User: The target is bacterial aspartate 1-decarboxylase: MQRTLLGGKIHRATVTQADLHYVGSITIDKVLMDAADLVEGEQVQVVDIDNGARLVTYVIEGPAGSGVIGINGAAARLISVGDLVIIMSFRQVEESERASWAPRVAHVNERNELVAIGADPSEPVPGADDQVSSKVLVH

The starting binder is a nanobody: QVQLQESGGGLVQAGGSLRLSCVASGRIEDNDFMVWFRQAPGKERKFVAAIWNGTTIYAESVKGRFTISRDNAKNTVHLQMNSLKPEDTAVYYCHSLLLSDKESYWGKGTQVTVSS

In silico complex, binder last:
Amino acid sequence: MQRTLLGGKIHRATVTQADLHYVGSITIDKVLMDAADLVEGEQVQVVDIDNGARLVTYVIEGPAGSGVIGINGAAARLISVGDLVIIMSFRQVEESERASWAPRVAHVNERNELVAIGADPSEPVPGADDQVSSKVLVH
Amino acid sequence: QVQLQESGGGLVQAGGSLRLSCVASGRIEDNDFMVWFRQAPGKERKFVAAIWNGTTIYAESVKGRFTISRDNAKNTVHLQMNSLKPEDTAVYYCHSLLLSDKESYWGKGTQVTVSS
């Protein structure tokens, strides 16, 4: 039996480009892709923190260290340059592998530079005083 | 509870080399994510290099000069730093995500000072 689990996450990245005229995709700095275990062509979900939009698209590799987060195609009508986004991949994980499975959460600063890697998708970005861990919302 | 301990820092002249080591108190595996960061005085912590599953990643500012490697038998990650510049002066931190307990860890850091 397989489960769909969080694979990689880029938490609170800043959109640097949005262009309606490119083929629908999201362009991501190669350093951030590797940190969050994303490969070119991989399906991701993107959530815009500033307006609540959510979309599904695929990843295009951007120049390493550039800080690029480019929203391409029709998604550019929903997501604006300067918006904060969460980029997530989901993986099919065999039950036999679930106990050893951990997502890779890339934490970035306002220039989309990597500042930490974590495995806790609920953990706030280090140094971000405006976030609270989702684990404090336990029933 | 895993601890990370860095060593190998020190004072070196520009153009010199240093080799940093990060020793984990617990077992590390090939698919554990092992990272070096650095922080200069008054500046934000910056990514330097990472290794996992044979894949290496480098910040553009160190590419071609620094090499990250792992010796799992010794629970150690190394950062070979060549052609050092004054701009490389910082405290270097080892950071890891260990799949065995699904936790991330930071070392205490080792100072690297590159004199002109």
């Amino acid at each position: 039996m397989q489960r769909t689990l969080l694979g990689g996450k880029i938490h609170r990245a800043t959109v640097t480009q949005a262009d309606l005229h490119y083929v629908g995709s999201i362009t991501i700095d190669k350093v951030l892709m590797d940190a969050a275990d994303l490969v070119e062509g991989e399906q991701v979900q993107v959530v815009d923190i500033d307006n609540g939009a959510r979309l599904v698209t695929y990843v295009i590799e951007g120049p390493a260290g550039s800080g690029v987060i480019g929203i391409n195609g029709a998604a550019a009508r929903l997501i604006s340059v300067g918006d904060l986004v969460i980029i997530m991949s989901f993986r099919q994980v065999e039950e036999s592998e679930r106990a050893s499975w951990a997502p890779r959460v890339a934490h970035v600063n306002e220039r989309n530079e990597l500042v930490a890697i974590g495995a806790d998708p609920s953990e706030p970005v280090p140094g971000a005083d405006d976030q609270v861990s989702s684990k404090v919302l336990v029933h | 509870q895993v601890q990370l301990q860095e060593s190998g820092g020190g004072l070196v002249q520009a153009g010199g080399s240093l080799r940093l080591s990060c020793v984990a108190s617990g077992r590390i595996e090939d698919n554990d994510f092992m990272v070096w960061f650095r922080q200069a005085p008054g500046k934000e912590r910056k990514f330097v290099a990472a290794i996992w599953n044979g894949t290496t990643i480098y910040a553009e500012s160190v590419k071609g000069r620094f090499t990250i490697s792992r010796d799992n038998a010794k629970n150690t990650v190394h950062l070979q730093m060549n052609s050092l510049k004054p701009e490389d002066t910082a405290v270097y931190y080892c950071h890891s995500l260990l799949l065995s307990d699904k936790e991330s860890y930071w070392g205490k850091g080792t100072q690297v000072t590159v004199s002109s």

How does it sit on the target?

Expert: All structures and binding outcomes here are predictions from modeled complexes, not measurements. Numbering runs sequentially along each chain, without an antibody scheme.

The binder's F33, H95 and L97 gather around target I117, while framework residues F37 and F47 cover target L114. Binder I57 rests on the target helix carrying V31 and D34, and binder E44 and K46 form salt bridges with target R111 and E113.

User: What happens to binding when the binder carries F33→W + L97→T?

Expert: Predicted binding deteriorates sharply, so the starting design remains the current lead. In CDR1, W33 loses target A35. In CDR3, T97 gains a hydrogen bond to the target's I117 backbone but stops packing against R104 and I117. Poorer packing may be responsible, though neither swap can be singled out.

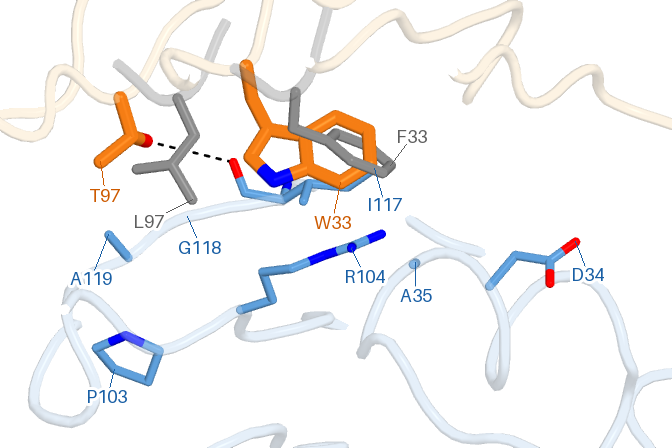
F33→W + L97→T near target A35, R104 and I117, with old side chains gray, new ones orange and target residues blue. Each close-up shows one of several predicted models, with close polar atoms joined by dashes; only those that persist from model to model count as bonds in the text.

User: Is the E103→N variant worse at binding than the current lead?

Expert: No, it is predicted to be about equivalent, and the lead stands. Neither side chain at this CDR3 position keeps a lasting contact with the target.

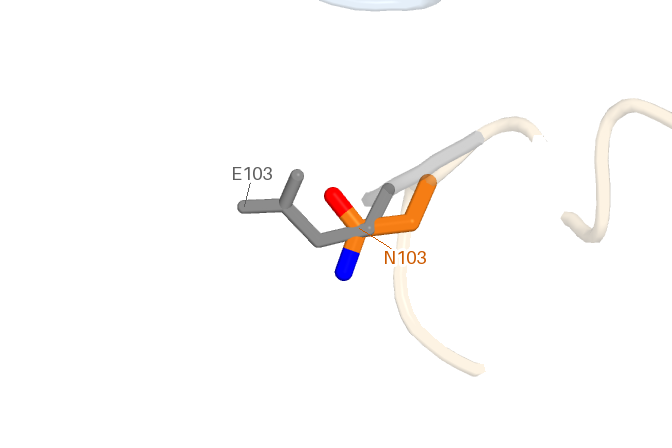
E103→N, with no target residue near enough to draw.

User: Is binding diminished in the L97→R variant?

Expert: Yes, greatly diminished in the model. Arginine hydrogen-bonds to the backbone of target P103 but gives up leucine's packing on R104 and I117. A positive charge probably suits neither of those target side chains.

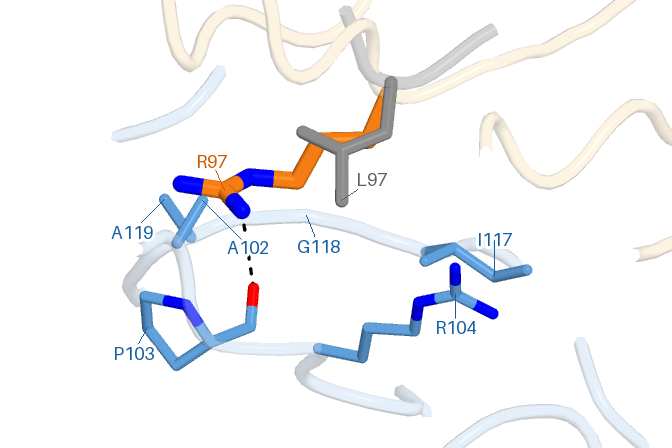
L97→R near target P103, R104 and I117.

User: True or false: with I57→Y + L97→W, the binder no longer binds as well as the current lead.

Expert: False; it is predicted to bind better, and both swaps carry forward. In CDR2, Y57 keeps target V31 and D34, reaches K30 and A64, and hydrogen-bonds to D34. W97 covers the same target residues as leucine, R104 and I117 through A119, with a broader ring. Binder S104 gains a hydrogen bond to the target backbone, while binder K102 loses its own. Either swap, or both, could supply the improvement.

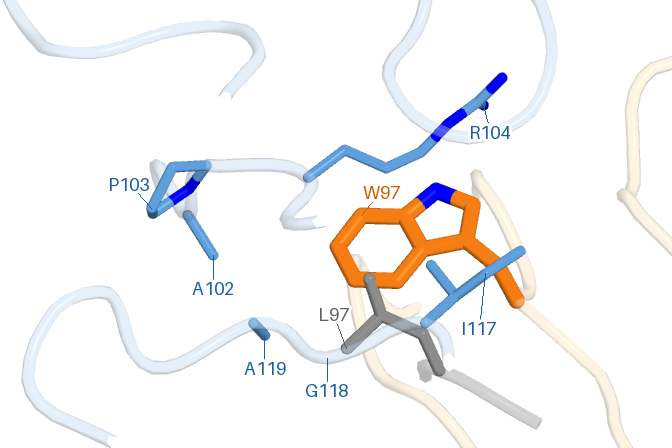
L97→W near target R104, I117, G118 and A119.

User: If we make W52→I, do we lose affinity?

Expert: No, predicted affinity rises, and this becomes the current lead. In this background, both side chains at this CDR2 position lie against target D34. Binder F33 newly reaches target L114, so the smaller residue may let its neighbors settle closer.

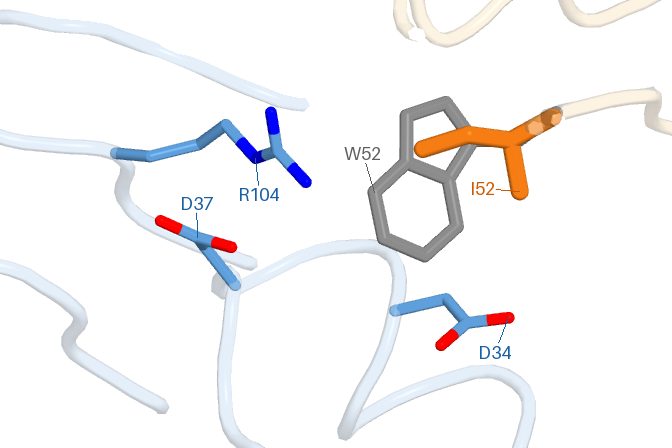
W52→I near target D34, D37 and R104.

User: Does Y57→D enhance affinity, reduce it or leave it alone?

Expert: It strongly reduces predicted affinity. Aspartate forms a salt bridge with target K30, but loses A64 and the hydrogen bond to D34, whose negative charge it now faces. Repulsion and lost ring packing likely outweigh the bridge.

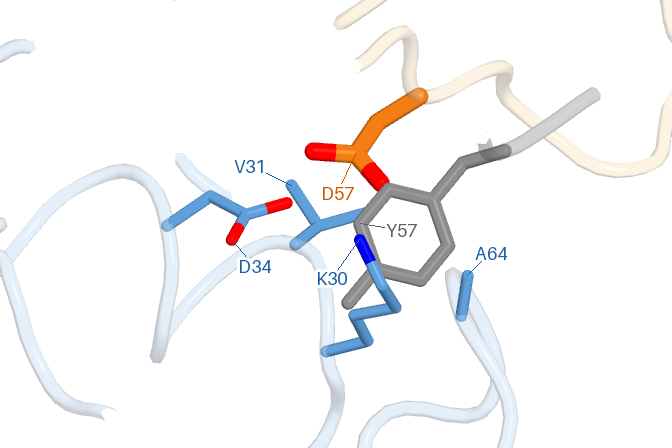
Y57→D near target K30, V31, D34 and A64.

User: What happens to binding with N31→D + S104→G?

Expert: It is expected to deteriorate badly. Binder position 31, in CDR1, has no stable target contact either way. In CDR3, glycine loses serine's hydrogen bond to the backbone of target I117 and may loosen the loop. That is a plausible cause, but the pairing leaves it unproven.

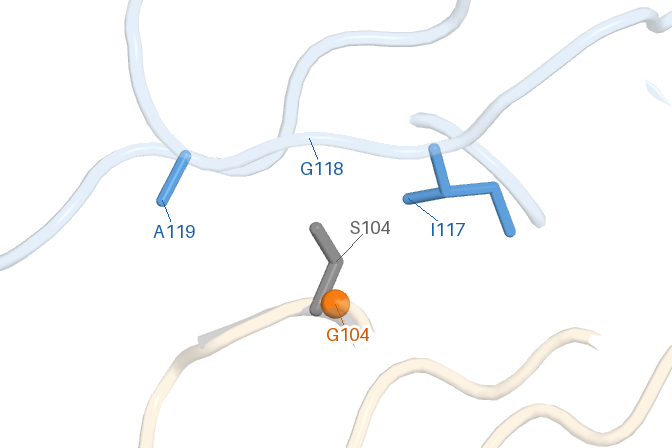
S104→G near target I117, G118 and A119.

User: Is the Y57→V variant a worse binder than the current lead?

Expert: Yes, it is predicted to be far worse. Valine retains only target V31, apparently being too short to span K30, D34 and A64, and its side chain cannot hydrogen-bond.

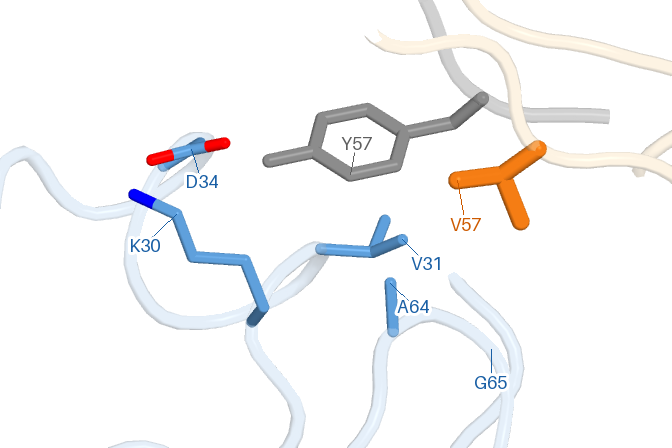
Y57→V near target K30, V31, D34 and A64.

User: Is binding diminished with Y57→L?

Expert: Yes, modeled binding falls steeply. Leucine touches only target D34, without the hydrogen bond. The nanobody shifts position, and its R45 loses a hydrogen bond to the backbone of target V115. Hydrophobicity alone seems insufficient here.

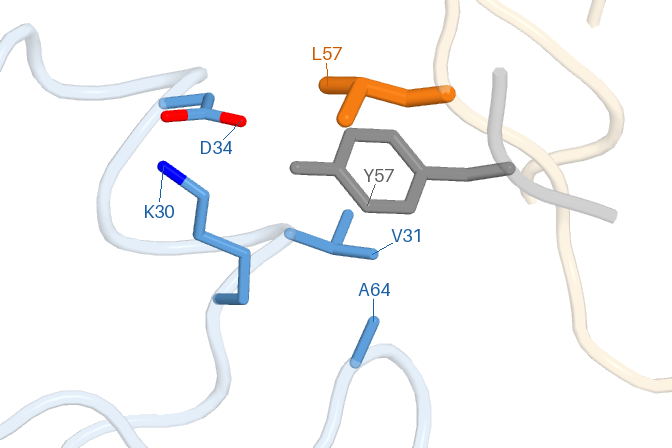
Y57→L near target K30, V31, D34 and A64.

User: True or false: with W97→D, the binder falls behind the current lead.

Expert: True, it is predicted to bind less well. Aspartate keeps target I117 and forms a salt bridge with R104, but loses the ring's packing against R104 and G118. The charge pairing may compensate only partly.

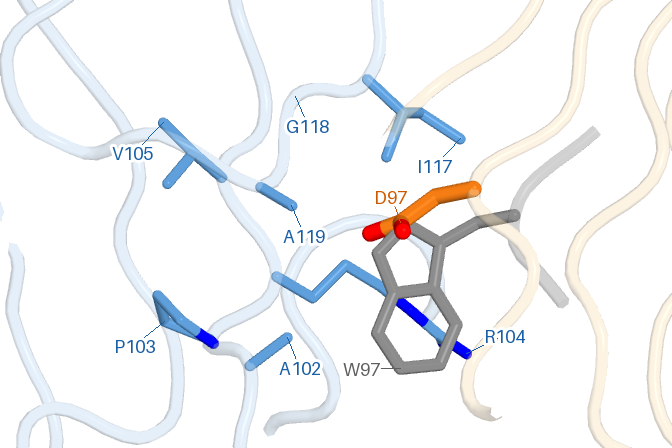
W97→D near target R104, I117 and G118.

User: If we make F33→E, do we lose affinity?

Expert: Yes, computed affinity falls a long way. Glutamate gains a salt bridge to target R104 and keeps I117, but leaves D34, A35 and L114. This partly nonpolar patch, bordered by an acid, probably accommodates a carboxylate poorly.

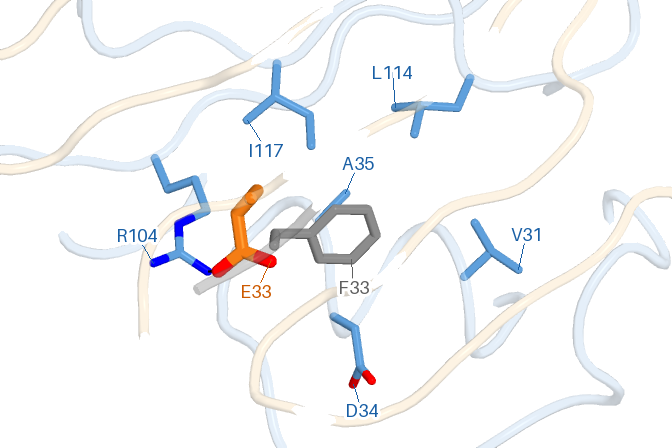
F33→E near target D34, A35, R104, L114 and I117.

User: Categorize F33→M: affinity-enhancing, affinity-reducing or affinity-neutral.

Expert: Affinity-enhancing in the prediction, making it the current lead. Methionine keeps target D34, A35 and I117 while losing L114. Its flexible nonpolar chain may fit more comfortably, but the contacts alone do not explain the gain.

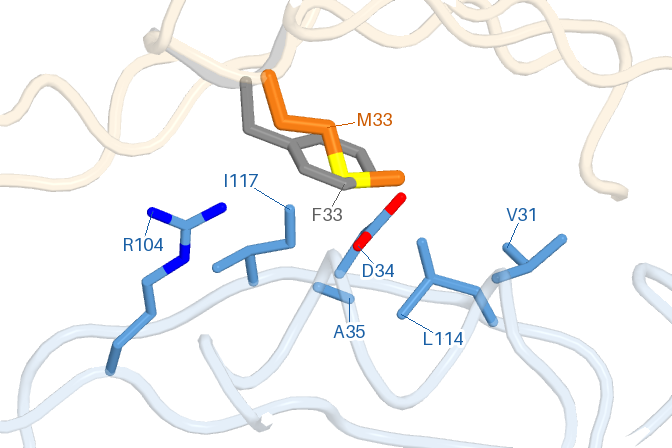
F33→M near target D34, A35, L114 and I117.

User: What happens to binding when the binder carries N31→K?

Expert: Predicted binding stays about level, and the swap is not kept. Asparagine only grazes target R104, and lysine finds no lasting partner.

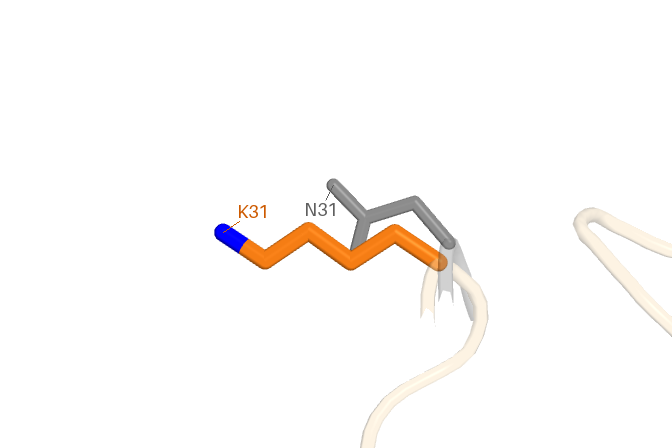
N31→K, with no target residue near enough to draw.

User: Is the Y57→L + S104→V variant worse than the current lead?

Expert: Yes, its predicted binding is much worse. L57 touches target K30 and D34 but loses V31 and A64, while V104 merely brushes target I117 and G118. Each swap removes a hydroxyl and a hydrogen bond, to target D34 and I117 respectively, so both may contribute.

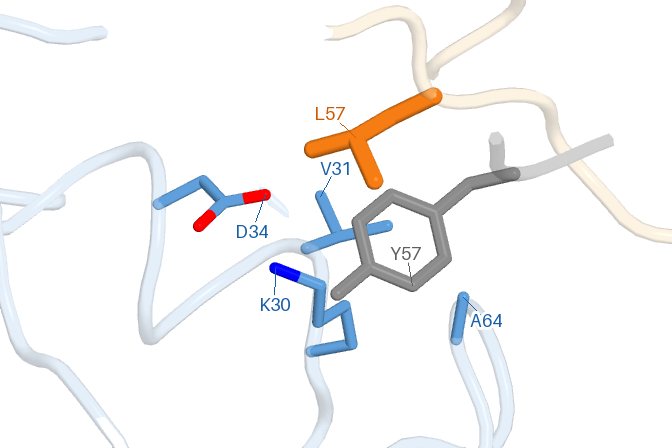
Y57→L near target K30, V31, D34 and A64.

User: Is binding diminished in the L99→V variant?

Expert: No, it is essentially unchanged in the model, and the lead keeps L99. Either side chain at this CDR3 position only skims target R104.

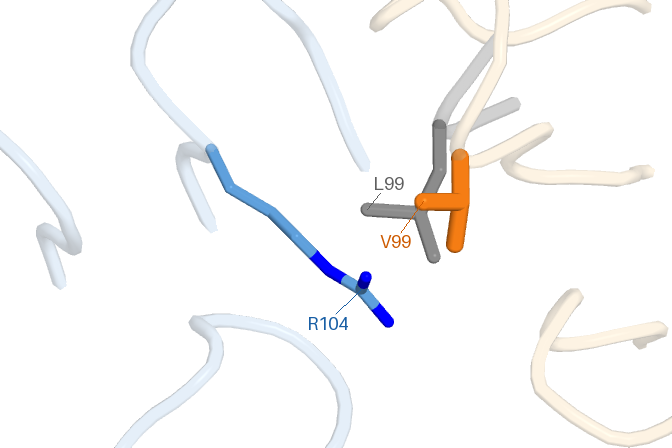
L99→V near target R104.

User: True or false: with V35→L + H95→Q, the binder no longer binds as well as the current lead.

Expert: True, it is predicted to bind far less well. Q95 preserves histidine's packing and backbone hydrogen bond at target I117, and L35 in CDR1 makes fuller contact with that residue. However, binder M33 trades target D34 and A35 for R104, and binder K46 loses its salt bridge to target E113. The pair may displace its neighbors, though the swaps' separate effects are unknown.

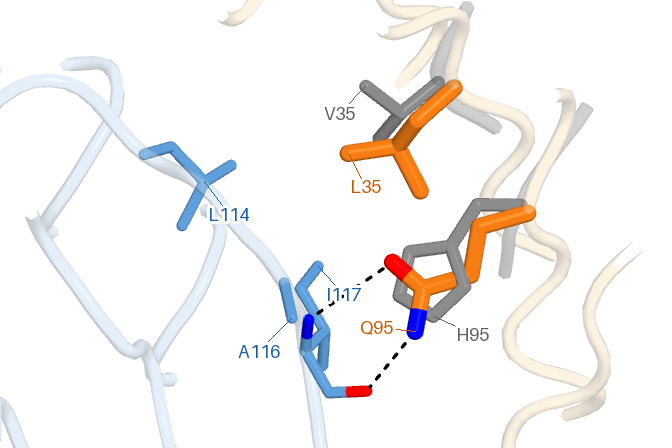
V35→L + H95→Q near target L114, A116 and I117.

User: Which design comes out best, and what does this target want?

Expert: The best carries F33→M + W52→I + I57→Y + L97→W and is predicted to bind far better than the start, with a confidently modeled interface: QVQLQESGGGLVQAGGSLRLSCVASGRIEDNDMMVWFRQAPGKERKFVAAIINGTTYYAESVKGRFTISRDNAKNTVHLQMNSLKPEDTAVYYCHSWLLSDKESYWGKGTQVTVSS

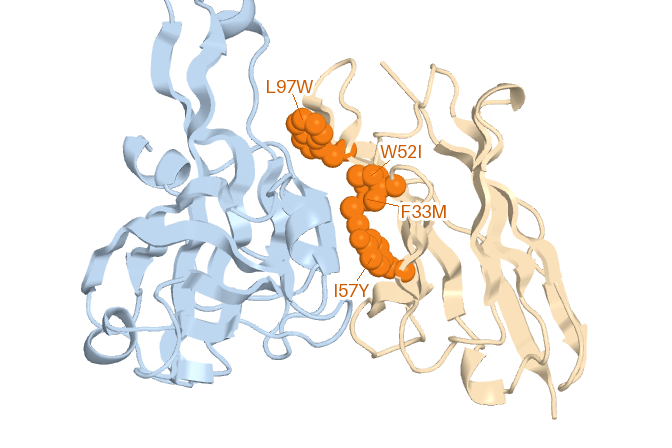
The final complex, with the target pale blue, the binder pale orange and side chains that differ from the start as orange spheres.

The predictions favor tyrosine at binder position 57, spanning target K30, V31 and A64 and hydrogen-bonding to D34. They favor a large hydrophobic side chain at 97 against target R104 and I117, methionine at 33, and isoleucine over tryptophan at 52. Binder H95 and S104 hold the target's I117 backbone, while the framework supplies aromatic packing and salt bridges. Binder positions 31, 99 and 103 tolerate the single swaps tried.

The predictions argue against aliphatic replacements for Y57 and, less certainly, against removing the S104 hydroxyl. They also disfavor trading packing for charge at binder positions 33, 57 and 97, even when a salt bridge forms.